The target is a response regulator receiver protein from Alphaproteobacteria, possibly a single domain of it.

Target sequence: MIASPVFPDLSALVIDESLYNSRIVRDMLMRTGIRRVQEAPDGAEGLSVLVEGRPDLIILDWDLGILTGEEVIRLVRDVGTSPAPSTPMILMMAQPRKDRVERAMRLGVNEVIAKPFSPKTLWSRLDEVINRPRPYTRAKGMLTPQPRATPQTALLA

Starting nanobody binder, numbered sequentially along its chain: QVQLVESGGGLVQPGGSLRLSCAASGFTLSDYGLYWVRQAPGKGPEWLSHMAVDGITIKYTDSVKGRFTISRDNAKNTLYLQMNSLKPDDTAVYYCVAITLREGPIEYWGQGTQVTVSS

Here is the predicted structure of the unmutated complex.
Amino acid sequence: MIASPVFPDLSALVIDESLYNSRIVRDMLMRTGIRRVQEAPDGAEGLSVLVEGRPDLIILDWDLGILTGEEVIRLVRDVGTSPAPSTPMILMMAQPRKDRVERAMRLGVNEVIAKPFSPKTLWSRLDEVINRPRPYTRAKGMLTPQPRATPQTALLA
Amino acid sequence: QVQLVESGGGLVQPGGSLRLSCAASGFTLSDYGLYWVRQAPGKGPEWLSHMAVDGITIKYTDSVKGRFTISRDNAKNTLYLQMNSLKPDDTAVYYCVAITLREGPIEYWGQGTQVTVSS
């Protein structure tokens, strides 16, 4: 029998200053069959991994020190300088106040997850990114995913 | 019972074409991410193509891009792989795979169908 991952041969990058949370997220990802997970403890190392490793998706903490989560998102989405401006990003956010969530979405994250979260929540957001990708809009040198083209009823079909 | 059944494999000469079918029963294919995977003797699995739930967002690995086409018929609950310009290196067992994570990791595999490309 073939031993196969749950997902295709994907690579993921986790950017989180908390080694503890980073390992928990890595473990949740590996339970899906994703075997190539890189961890970065800050935004600068995360961007270095993006350039060198070209991960298929990024899981990013909003509350990073230097570079901040906002700065990382902006740098990933910049068409002129980023090697992969359409890389899916799932943002982890403590205290997901409306203004913070709206800012993150305008910057171009694909999904937001409130910390703390269960494996089921992360898996659901992964499924959205992988199986229900949104097209991107290019404006002012930035590439951002479009809002959902269909309302909630399309998810029921 | 949930089942994926591949068919359409066989022996073909280099440059030839084959169309693989994968009929699903017990679940709706269009609710899942859909894949074709092949495994040649002594090699690990090679994930060839992905079709997202929308049936439009499609990716191929470089080794088959331009030669293979994934498609889906929702009315027949069937996934297809059209393989053109076949090469000896395409010889493998071909599997269809349906994957979702929405309610937890769920992965369904067919039994596989042999494709042999030989002069």
């Amino acid at each position: 029998m073939i031993a196969s991952p749950v997902f295709p041969d994907l690579s993921a990058l986790v950017i989180d200053e908390s080694l503890y949370n980073s390992r928990i997220v890595r473990d949740m990802l590996m339970r899906t069959g994703i075997r190539r997970v890189q961890e970065a403890p800050d935004g600068a190392e995360g961007l270095s991994v993006l350039v060198e490793g070209r991960p298929d998706l990024i899981i990013l903490d909003w509350d990073l020190g230097i570079l901040t989560g906002e700065e990382v998102i902006r740098l990933v989405r910049d068409v002129g300088t980023s090697p992969a401006p359409s890389t899916p990003m799932i943002l982890m956010m403590a205290q997901p106040r409306k203004d913070r969530v709206e800012r993150a979405m305008r910057l171009g994250v694909n999904e937001v997850i409130a910390k703390p979260f269960s494996p089921k929540t992360l898996w659901s957001r992964l499924d959205e990114v992988i199986n229900r990708p949104r097209p991107y809009t290019r404006a002012k040198g930035m590439l951002t995913p479009q809002p959902r083209a269909t309302p909630q009823t399309a998810l029921l079909a | 019972q949930v089942q994926l059944v591949e068919s359409g494999g066989g022996l073909v000469q280099p440059g030839g074409s084959l169309r693989l079918s994968c009929a699903a029963s017990g679940f709706t294919l269009s609710d899942y991410g859909l894949y074709w995977v092949r495994q040649a003797p002594g090699k690990g699995p090679e994930w060839l193509s992905h079709m997202a739930v929308d049936g439009i967002t499609i990716k191929y690995t470089d080794s088959v891009k331009g030669r293979f086409t994934i498609s889906r018929d929702n009315a027949k609950n069937t996934l297809y792989l059209q393989m053109n310009s076949l090469k000896p290196d395409d010889t493998a067992v071909y599997y269809c795979v349906a994957i979702t994570l929405r309610e937890g990791p769920i992965e369904y595999w067919g039994q596989g169908t042999q494709v042999t490309v030989s002069s």

Every structure and binding effect described here is predicted by computation rather than measured.

Q: In the starting binder, Ala52 in CDR2 packs against the target's Asn131 and Pro133. In CDR3, Leu101 touches the target's Phe7, Thr32, Trp123, Leu126 and Asp127, with a backbone hydrogen bond to Asp127, while Ile106 has no steady partner. What does A52T+L101Y+I106T do?

A: The modelled interface improves, and this variant becomes the working design. Thr52 keeps alanine's contacts, and Thr106 stays unengaged. Tyr101 trades the target's Phe7 and Leu126 for Ile130 and retains the rest. The binder's Ile99 backbone now hydrogen-bonds to target Asn131 and its Thr100 to Asp127, while its Thr57 loosens from Pro133. An aromatic ring may suit this partly hydrophobic helical surface, but no single replacement can take the credit.

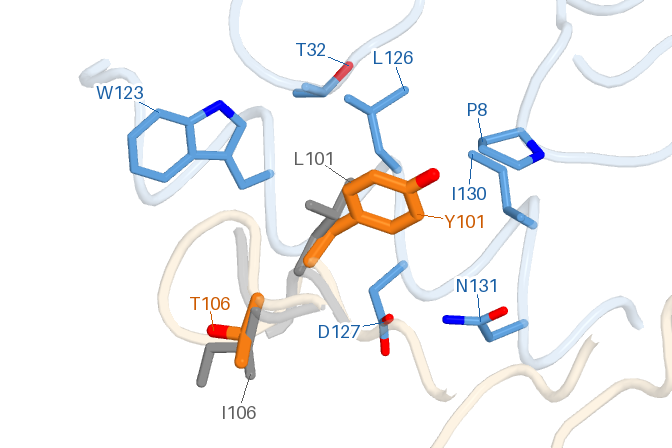
L101Y and I106T are shown with target residues including Trp123, Asp127 and Ile130, with old side chains gray, new ones orange and the target's blue. Each close-up shows one of several predicted models, with close polar atoms joined by dashes; the text goes by what most predictions agree on, which may be fewer bonds.

Q: The binder's Gly33, in CDR1, only grazes the target's Asn131. How does G33S fare?

A: It is predicted to be severely damaging, and the working design stays. No reliable binding pose emerges. Even a small side chain may crowd the approach to Asn131, or the loop may need glycine's backbone freedom.

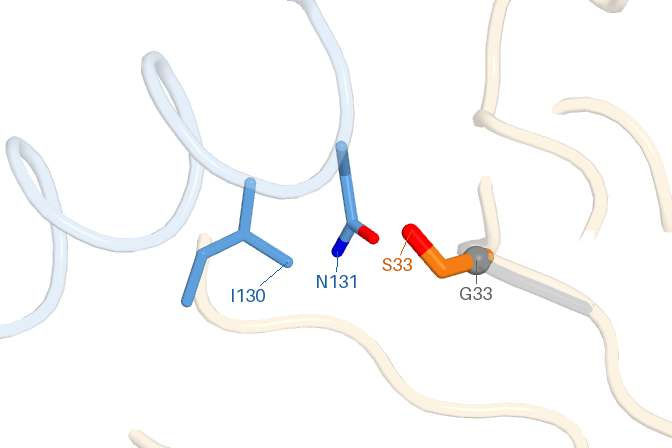
G33S is overlaid on the earlier pose beside target Ile130 and Asn131.

Q: Asp54, in the binder's CDR2, makes no lasting contact with the target. What follows from D54G?

A: The variant is a poorer predicted binder and is dropped. Gly54 has no steady partner either, so contacts do not explain the loss. Glycine might loosen the loop next to the binder's Val53, which pairs backbone to backbone with target Asn131 in the starting complex.

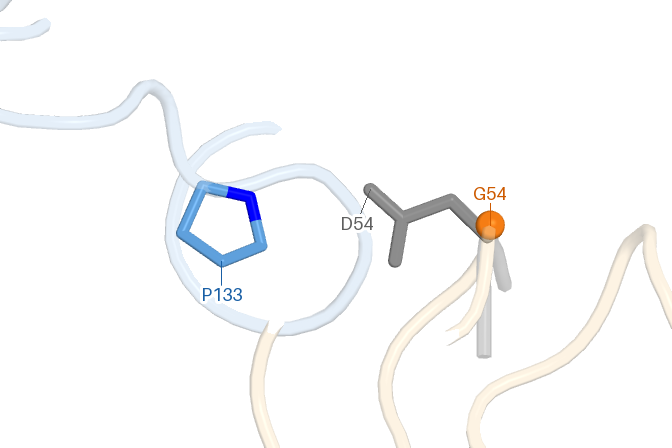
D54G is shown with target Pro133.

Q: Gly104, in the binder's CDR3, brushes the target's Trp123. What is the effect of G104V?

A: The modelled interface deteriorates sharply, so the replacement is not kept. The variant has no dependable pose, and glycine's faint contact does not explain why. A branched side chain may disturb the loop as it sits in this particular design.

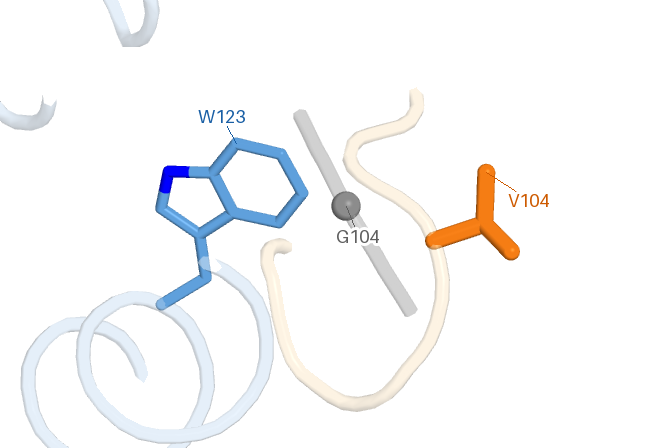
G104V is overlaid on the earlier pose beside target Trp123.

Q: The binder's Tyr101 rests on the target's Thr32, Trp123, Asp127 and Ile130, while Glu103, also in CDR3, has no regular contact. What happens with Y101L+E103D?

A: The modelled interaction gets much weaker, with no trustworthy pose, and the working design stands. Leucine served at 101 in the starting binder, so it is not inherently incompatible. The shorter acid at 103, or leucine among changed neighbours, could be responsible.

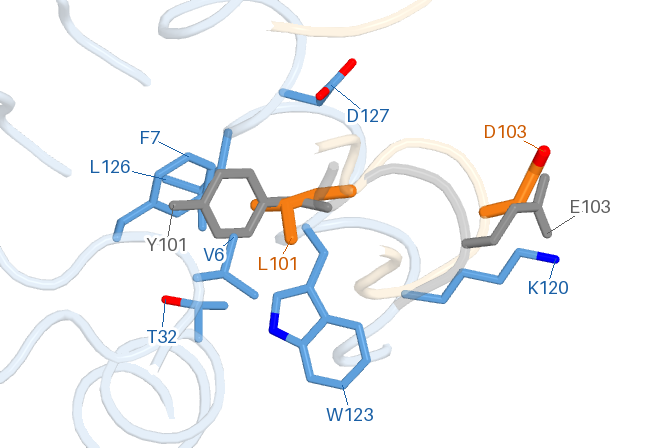
Y101L+E103D is shown with target residues including Lys120, Trp123 and Asp127.

Q: Thr57, in the binder's CDR2, lightly touches the target's Pro133, and Tyr101 lies against the target's helices at Thr32, Trp123, Asp127 and Ile130. How does T57R+Y101F compare?

A: It is a far poorer predicted binder and is set aside. Its placement on the target is uncertain. Phenylalanine keeps the ring but lacks the hydroxyl, while arginine adds bulk and positive charge near a target loop that carries Arg132. Either could matter.

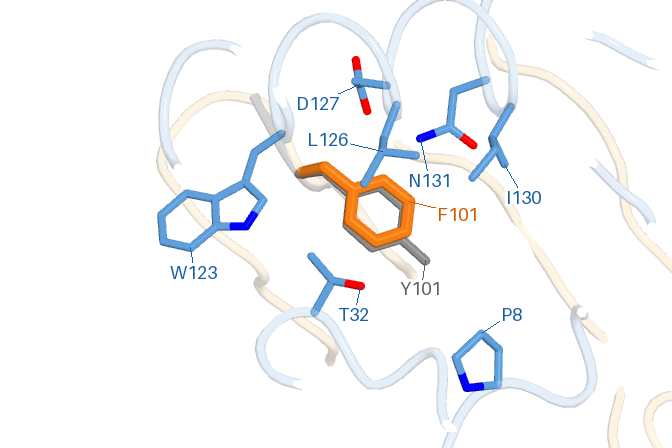
Y101F is shown with target residues including Thr32, Trp123 and Ile130.

Q: The binder's Tyr101 packs on the target's Trp123 and Ile130, among others, and its backbone bonds to Asp127. What does Y101E do alone?

A: This replacement is predicted to be highly damaging, and tyrosine stays. No convincing pose is found. Glutamate probably fails to cover the hydrophobic side chains, and it would bring a negative charge close to the target's Asp127.

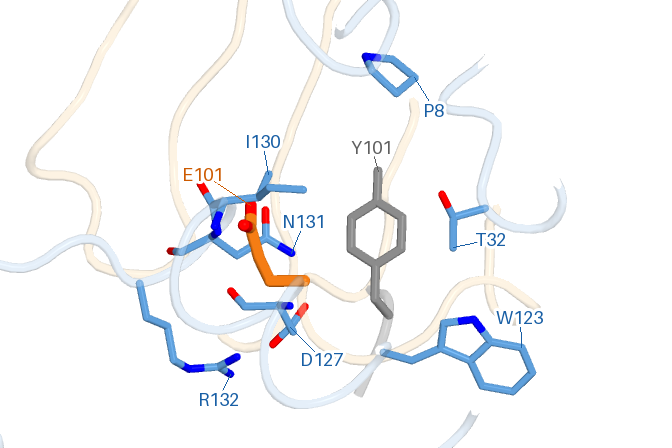
Y101E is overlaid on the earlier pose with target Trp123, Asp127 and Ile130.

Q: The binder's Tyr35, in CDR1, packs on the target's Phe7 and Pro8. Its Arg102, in CDR3, forms salt bridges with target Asp127 and Glu128 and lies against the like-charged Arg132, while its Gly104 skims Trp123. What comes of Y35D+R102P+G104S?

A: The modelled interface deteriorates badly, and the variant is discarded without a credible pose. Aspartate puts charge against a hydrophobic patch, proline cannot form the salt bridges, and both proline and serine could reshape CDR3. Their shares cannot be separated.

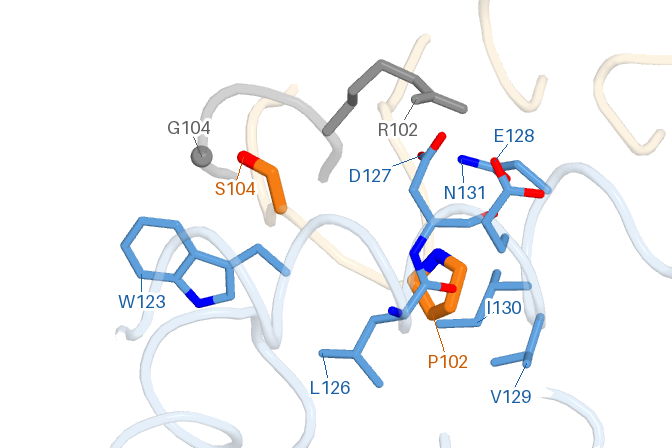
R102P and G104S are overlaid on the earlier pose with target Trp123, Asp127 and Glu128.

Q: The binder's Tyr35 meets both Phe7 and Pro8 in the target's N-terminal loop. How does Y35L turn out?

A: The modelled interaction gets weaker, so Tyr35 remains. Leu35 still packs on target Phe7 but misses Pro8. The binder's Glu103 gains a salt bridge with target Lys120, and its Glu107 a hydrogen bond to the Val6 backbone, without making up the difference. Aromatic rings stack well on proline, which may be what leucine cannot reproduce.

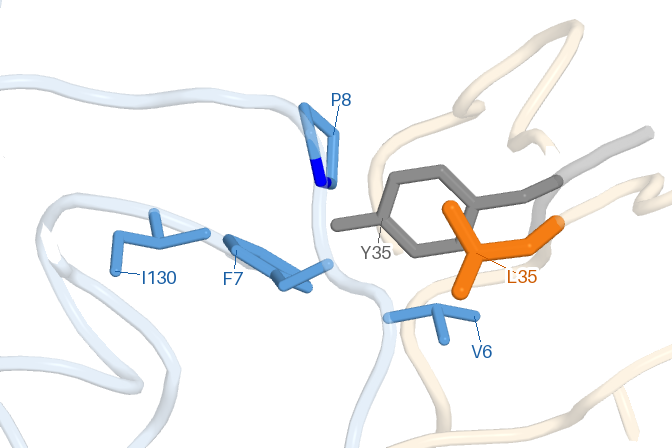
Y35L is shown with target Val6, Phe7, Pro8 and Ile130.

Q: The binder's Tyr35 contacts the target's Phe7 and Pro8, and its Thr52 contacts Asn131 and Pro133. What is the result of Y35D+T52M?

A: The pair is predicted to be very damaging and is not carried forward. The pose becomes unreliable. Aspartate is probably a poor partner for the nonpolar patch, and methionine may be too long for a spot that accepts alanine and threonine.

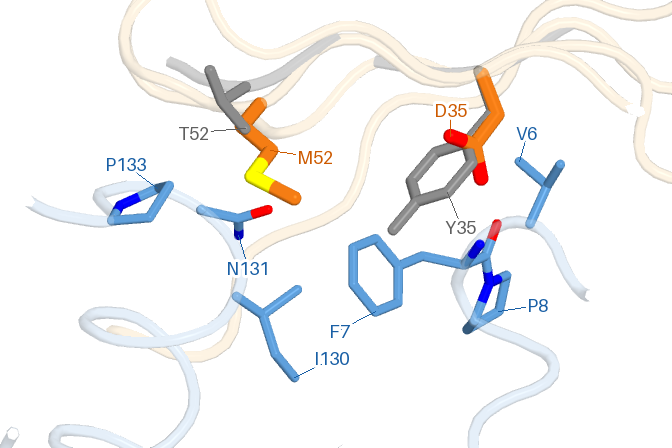
Y35D+T52M is overlaid on the earlier pose with target Phe7, Pro8, Asn131 and Pro133.

Q: Thr52 of the binder sits against the target's Asn131 and Pro133, and Tyr101 against Thr32, Trp123, Asp127 and Ile130. What about T52S+Y101H?

A: A much poorer predicted binder results, leaving the working design unchanged. No pose is well supported. Serine lacks threonine's methyl group, and histidine is smaller and more polar than tyrosine, so packing may suffer at either site.

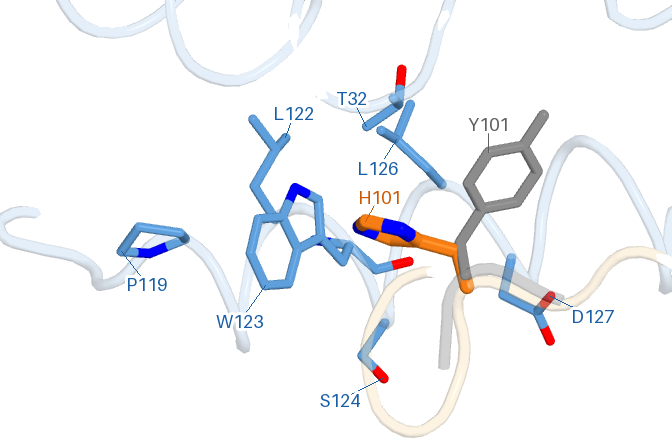
Y101H is overlaid on the earlier pose with target Thr32, Trp123 and Asp127.

Q: In the binder's CDR3, the Ile99 backbone hydrogen-bonds to target Asn131, Tyr101 covers the patch around Trp123 and Ile130, and Gly104 grazes Trp123. How does I99S+Y101Q+G104M perform?

A: The modelled interaction gets far weaker, and none of these replacements is kept. The variant lacks a settled pose. Serine could still make a backbone bond, so lost hydrophobic bulk at 99 and 101 or an altered loop shape seems a likelier cause.

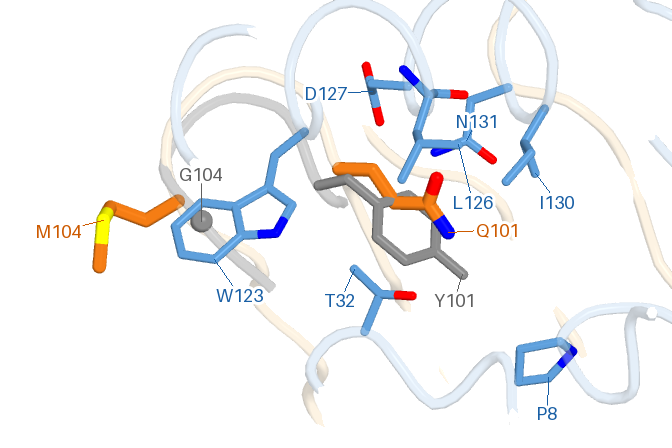
Y101Q and G104M are overlaid on the earlier pose with target Trp123, Ile130 and Asn131.

Q: The binder's Tyr35 leans on the target's Phe7 and Pro8, while its Gly104 hardly reaches Trp123. What does Y35A+G104Q bring?

A: The modelled interface deteriorates greatly, and the working design is retained. No dependable pose remains. Alanine removes even more packing surface than leucine does at 35, which plausibly hurts, though glutamine may contribute too.

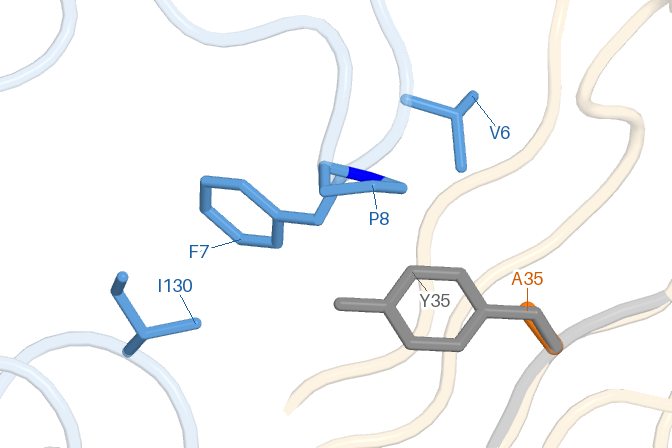
Y35A is overlaid on the earlier pose with target Phe7 and Pro8.

Q: The binder's Ile99 bonds to target Asn131 through its backbone, and Glu107, also in CDR3, has no steady contact. What is the effect of I99V+E107A?

A: The pair is predicted to be strongly advantageous and gives the new working design. Val99 keeps the backbone bond and packs on target Phe7 and Pro8, and Ala107 also packs on Phe7. The binder's Pro105 joins them at Phe7, while its framework Trp109 packs on Val6 and hydrogen-bonds to that residue's backbone. Smaller nonpolar side chains, with one charge removed, probably let the target's N-terminal loop settle closer, although neither replacement is tested alone.

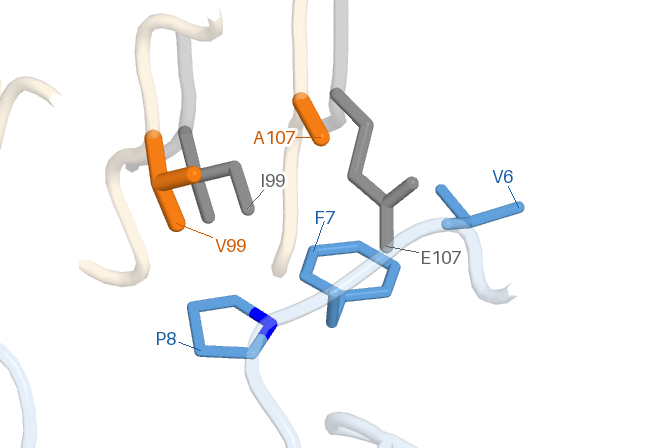
I99V+E107A is shown with target Val6, Phe7 and Pro8.

Q: The binder's Tyr101 now packs on target Thr32, Asp127 and Ile130, with its backbone bond to Asp127, and Gly104 still brushes Trp123. How does Y101V+G104A fare?

A: It is a much poorer predicted binder, with no reliable pose, and is dropped. Valine may be too short to span the surface tyrosine covers, but the effect of alanine is not isolated.

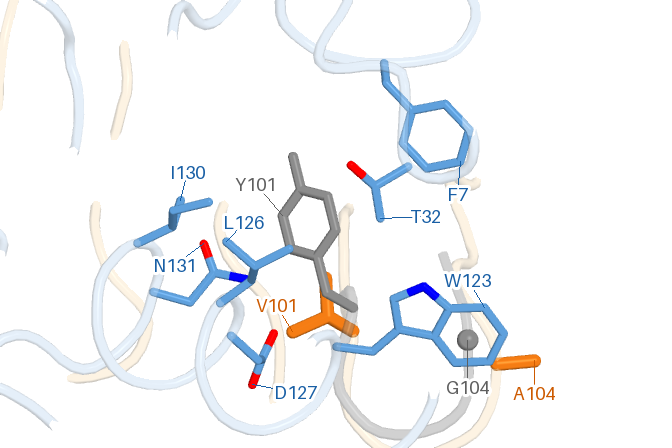
Y101V+G104A is overlaid on the earlier pose with target Thr32, Trp123, Asp127 and Ile130.

Q: The binder's Thr52 touches target Asn131 and Pro133, its Tyr101 touches Thr32, Asp127 and Ile130, and its Gly104 skims Trp123. What follows from T52S+Y101V+G104L?

A: Again the modelled interaction gets far weaker, and the working design holds. The pose is undetermined. Valine at 101 is shared with the previous variant, making it a suspect without clearing the other replacements.

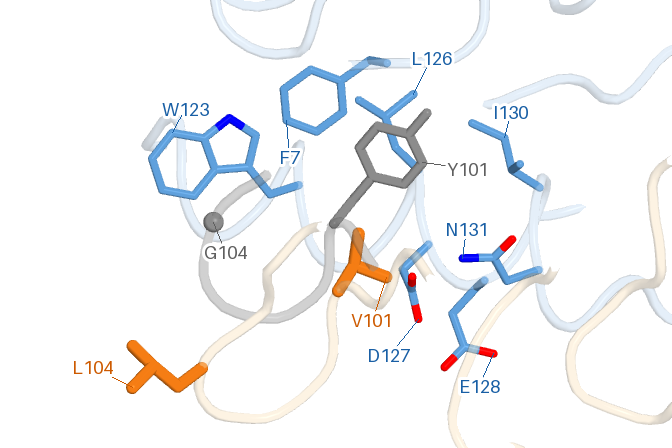
Y101V and G104L are overlaid on the earlier pose with target Trp123, Asp127 and Ile130.

Q: The binder's Gly104 makes only glancing contact with target Trp123. What does G104V do in the working design that carries Val99 and Ala107?

A: Here the modelled interface improves, and the variant becomes the working design. Val104 only grazes the target's Arg31 and Trp123, but the binder's Tyr101 gains packing on Phe7 and Leu126, and its Pro105 on Arg31. Valine seems to act indirectly, by shaping CDR3. The same replacement was predicted to be severely damaging before I99V+E107A, so its effect appears to depend on the surrounding loop.

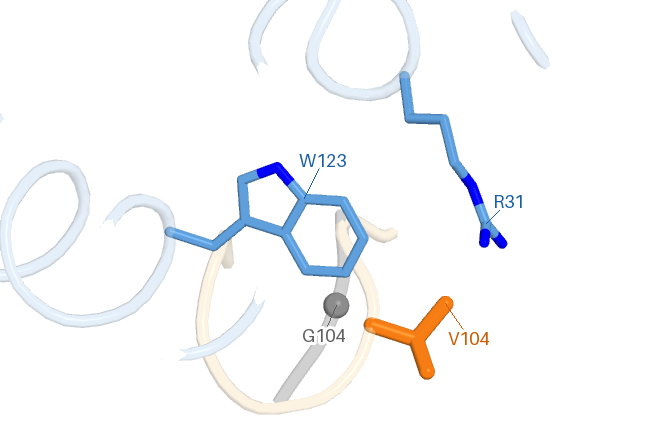
G104V is shown with target Arg31 and Trp123.

Q: The binder's Ala107 packs on target Phe7 and pairs backbone to backbone with Ser4, and Tyr108 beside it packs on Ala3. What happens with A107K+Y108L?

A: The modelled interface deteriorates markedly, and the variant is rejected. The pose shifts, leaving Lys107 on target Pro8 and Leu108 without a steady partner. The binder's Val99 loses Phe7 and Pro8, and its Tyr101 loses Phe7. A long, charged lysine probably disrupts this hydrophobic cluster, though losing the ring at 108 may also count.

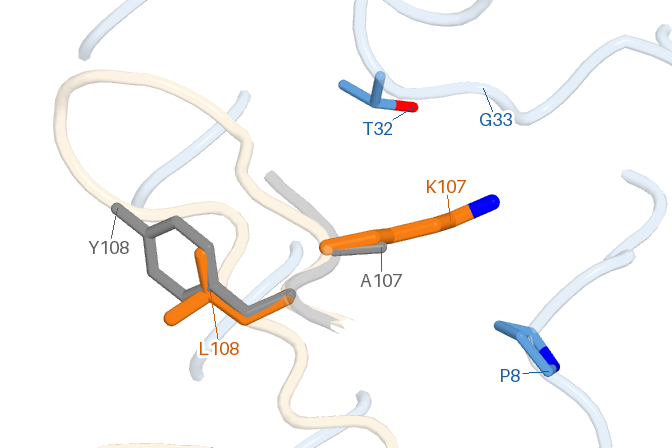
A107K+Y108L is shown with the old binder overlaid on the new pose, beside target Pro8, Thr32 and Gly33.

The best design overall carries A52T+I99V+L101Y+G104V+I106T+E107A. It is a far better predicted binder than the start, and its interface is modelled with confidence.

Final sequence: QVQLVESGGGLVQPGGSLRLSCAASGFTLSDYGLYWVRQAPGKGPEWLSHMTVDGITIKYTDSVKGRFTISRDNAKNTLYLQMNSLKPDDTAVYYCVAVTYREVPTAYWGQGTQVTVSS

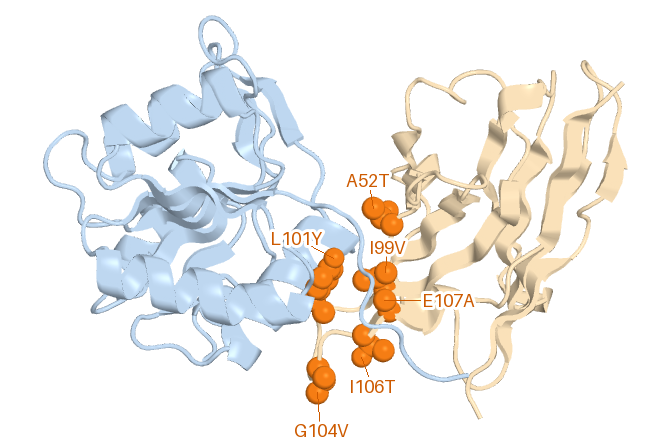
The whole final complex has the target pale blue, the binder pale orange and side chains that differ from the start as orange spheres.

The predictions favor a binder that holds the target's N-terminal loop together with its helical face from Trp123 to Asn131. Around target Phe7 and Pro8, they favor aromatic binder residues at 35 and 47 and compact nonpolar ones at 99, 105 and 107. The binder's Tyr108 and Trp109 extend this contact along target Ala3, Ser4 and Val6.

On the helical face, they favor tyrosine at binder position 101 for packing, with Arg102 facing target Asp127 and Glu128, and Glu103 facing Lys120. In CDR2, a small residue at 52 and the Val53 backbone meet target Asn131. Valine at 104 is favored only in the loop that has Val99 and Ala107.

The predictions argue against serine at binder position 33, glycine at 54, smaller side chains at 35 and an acid at 101. Other replacements of Tyr101, proline at 102 and lysine at 107 also look unfavorable, though each appears only alongside other changes.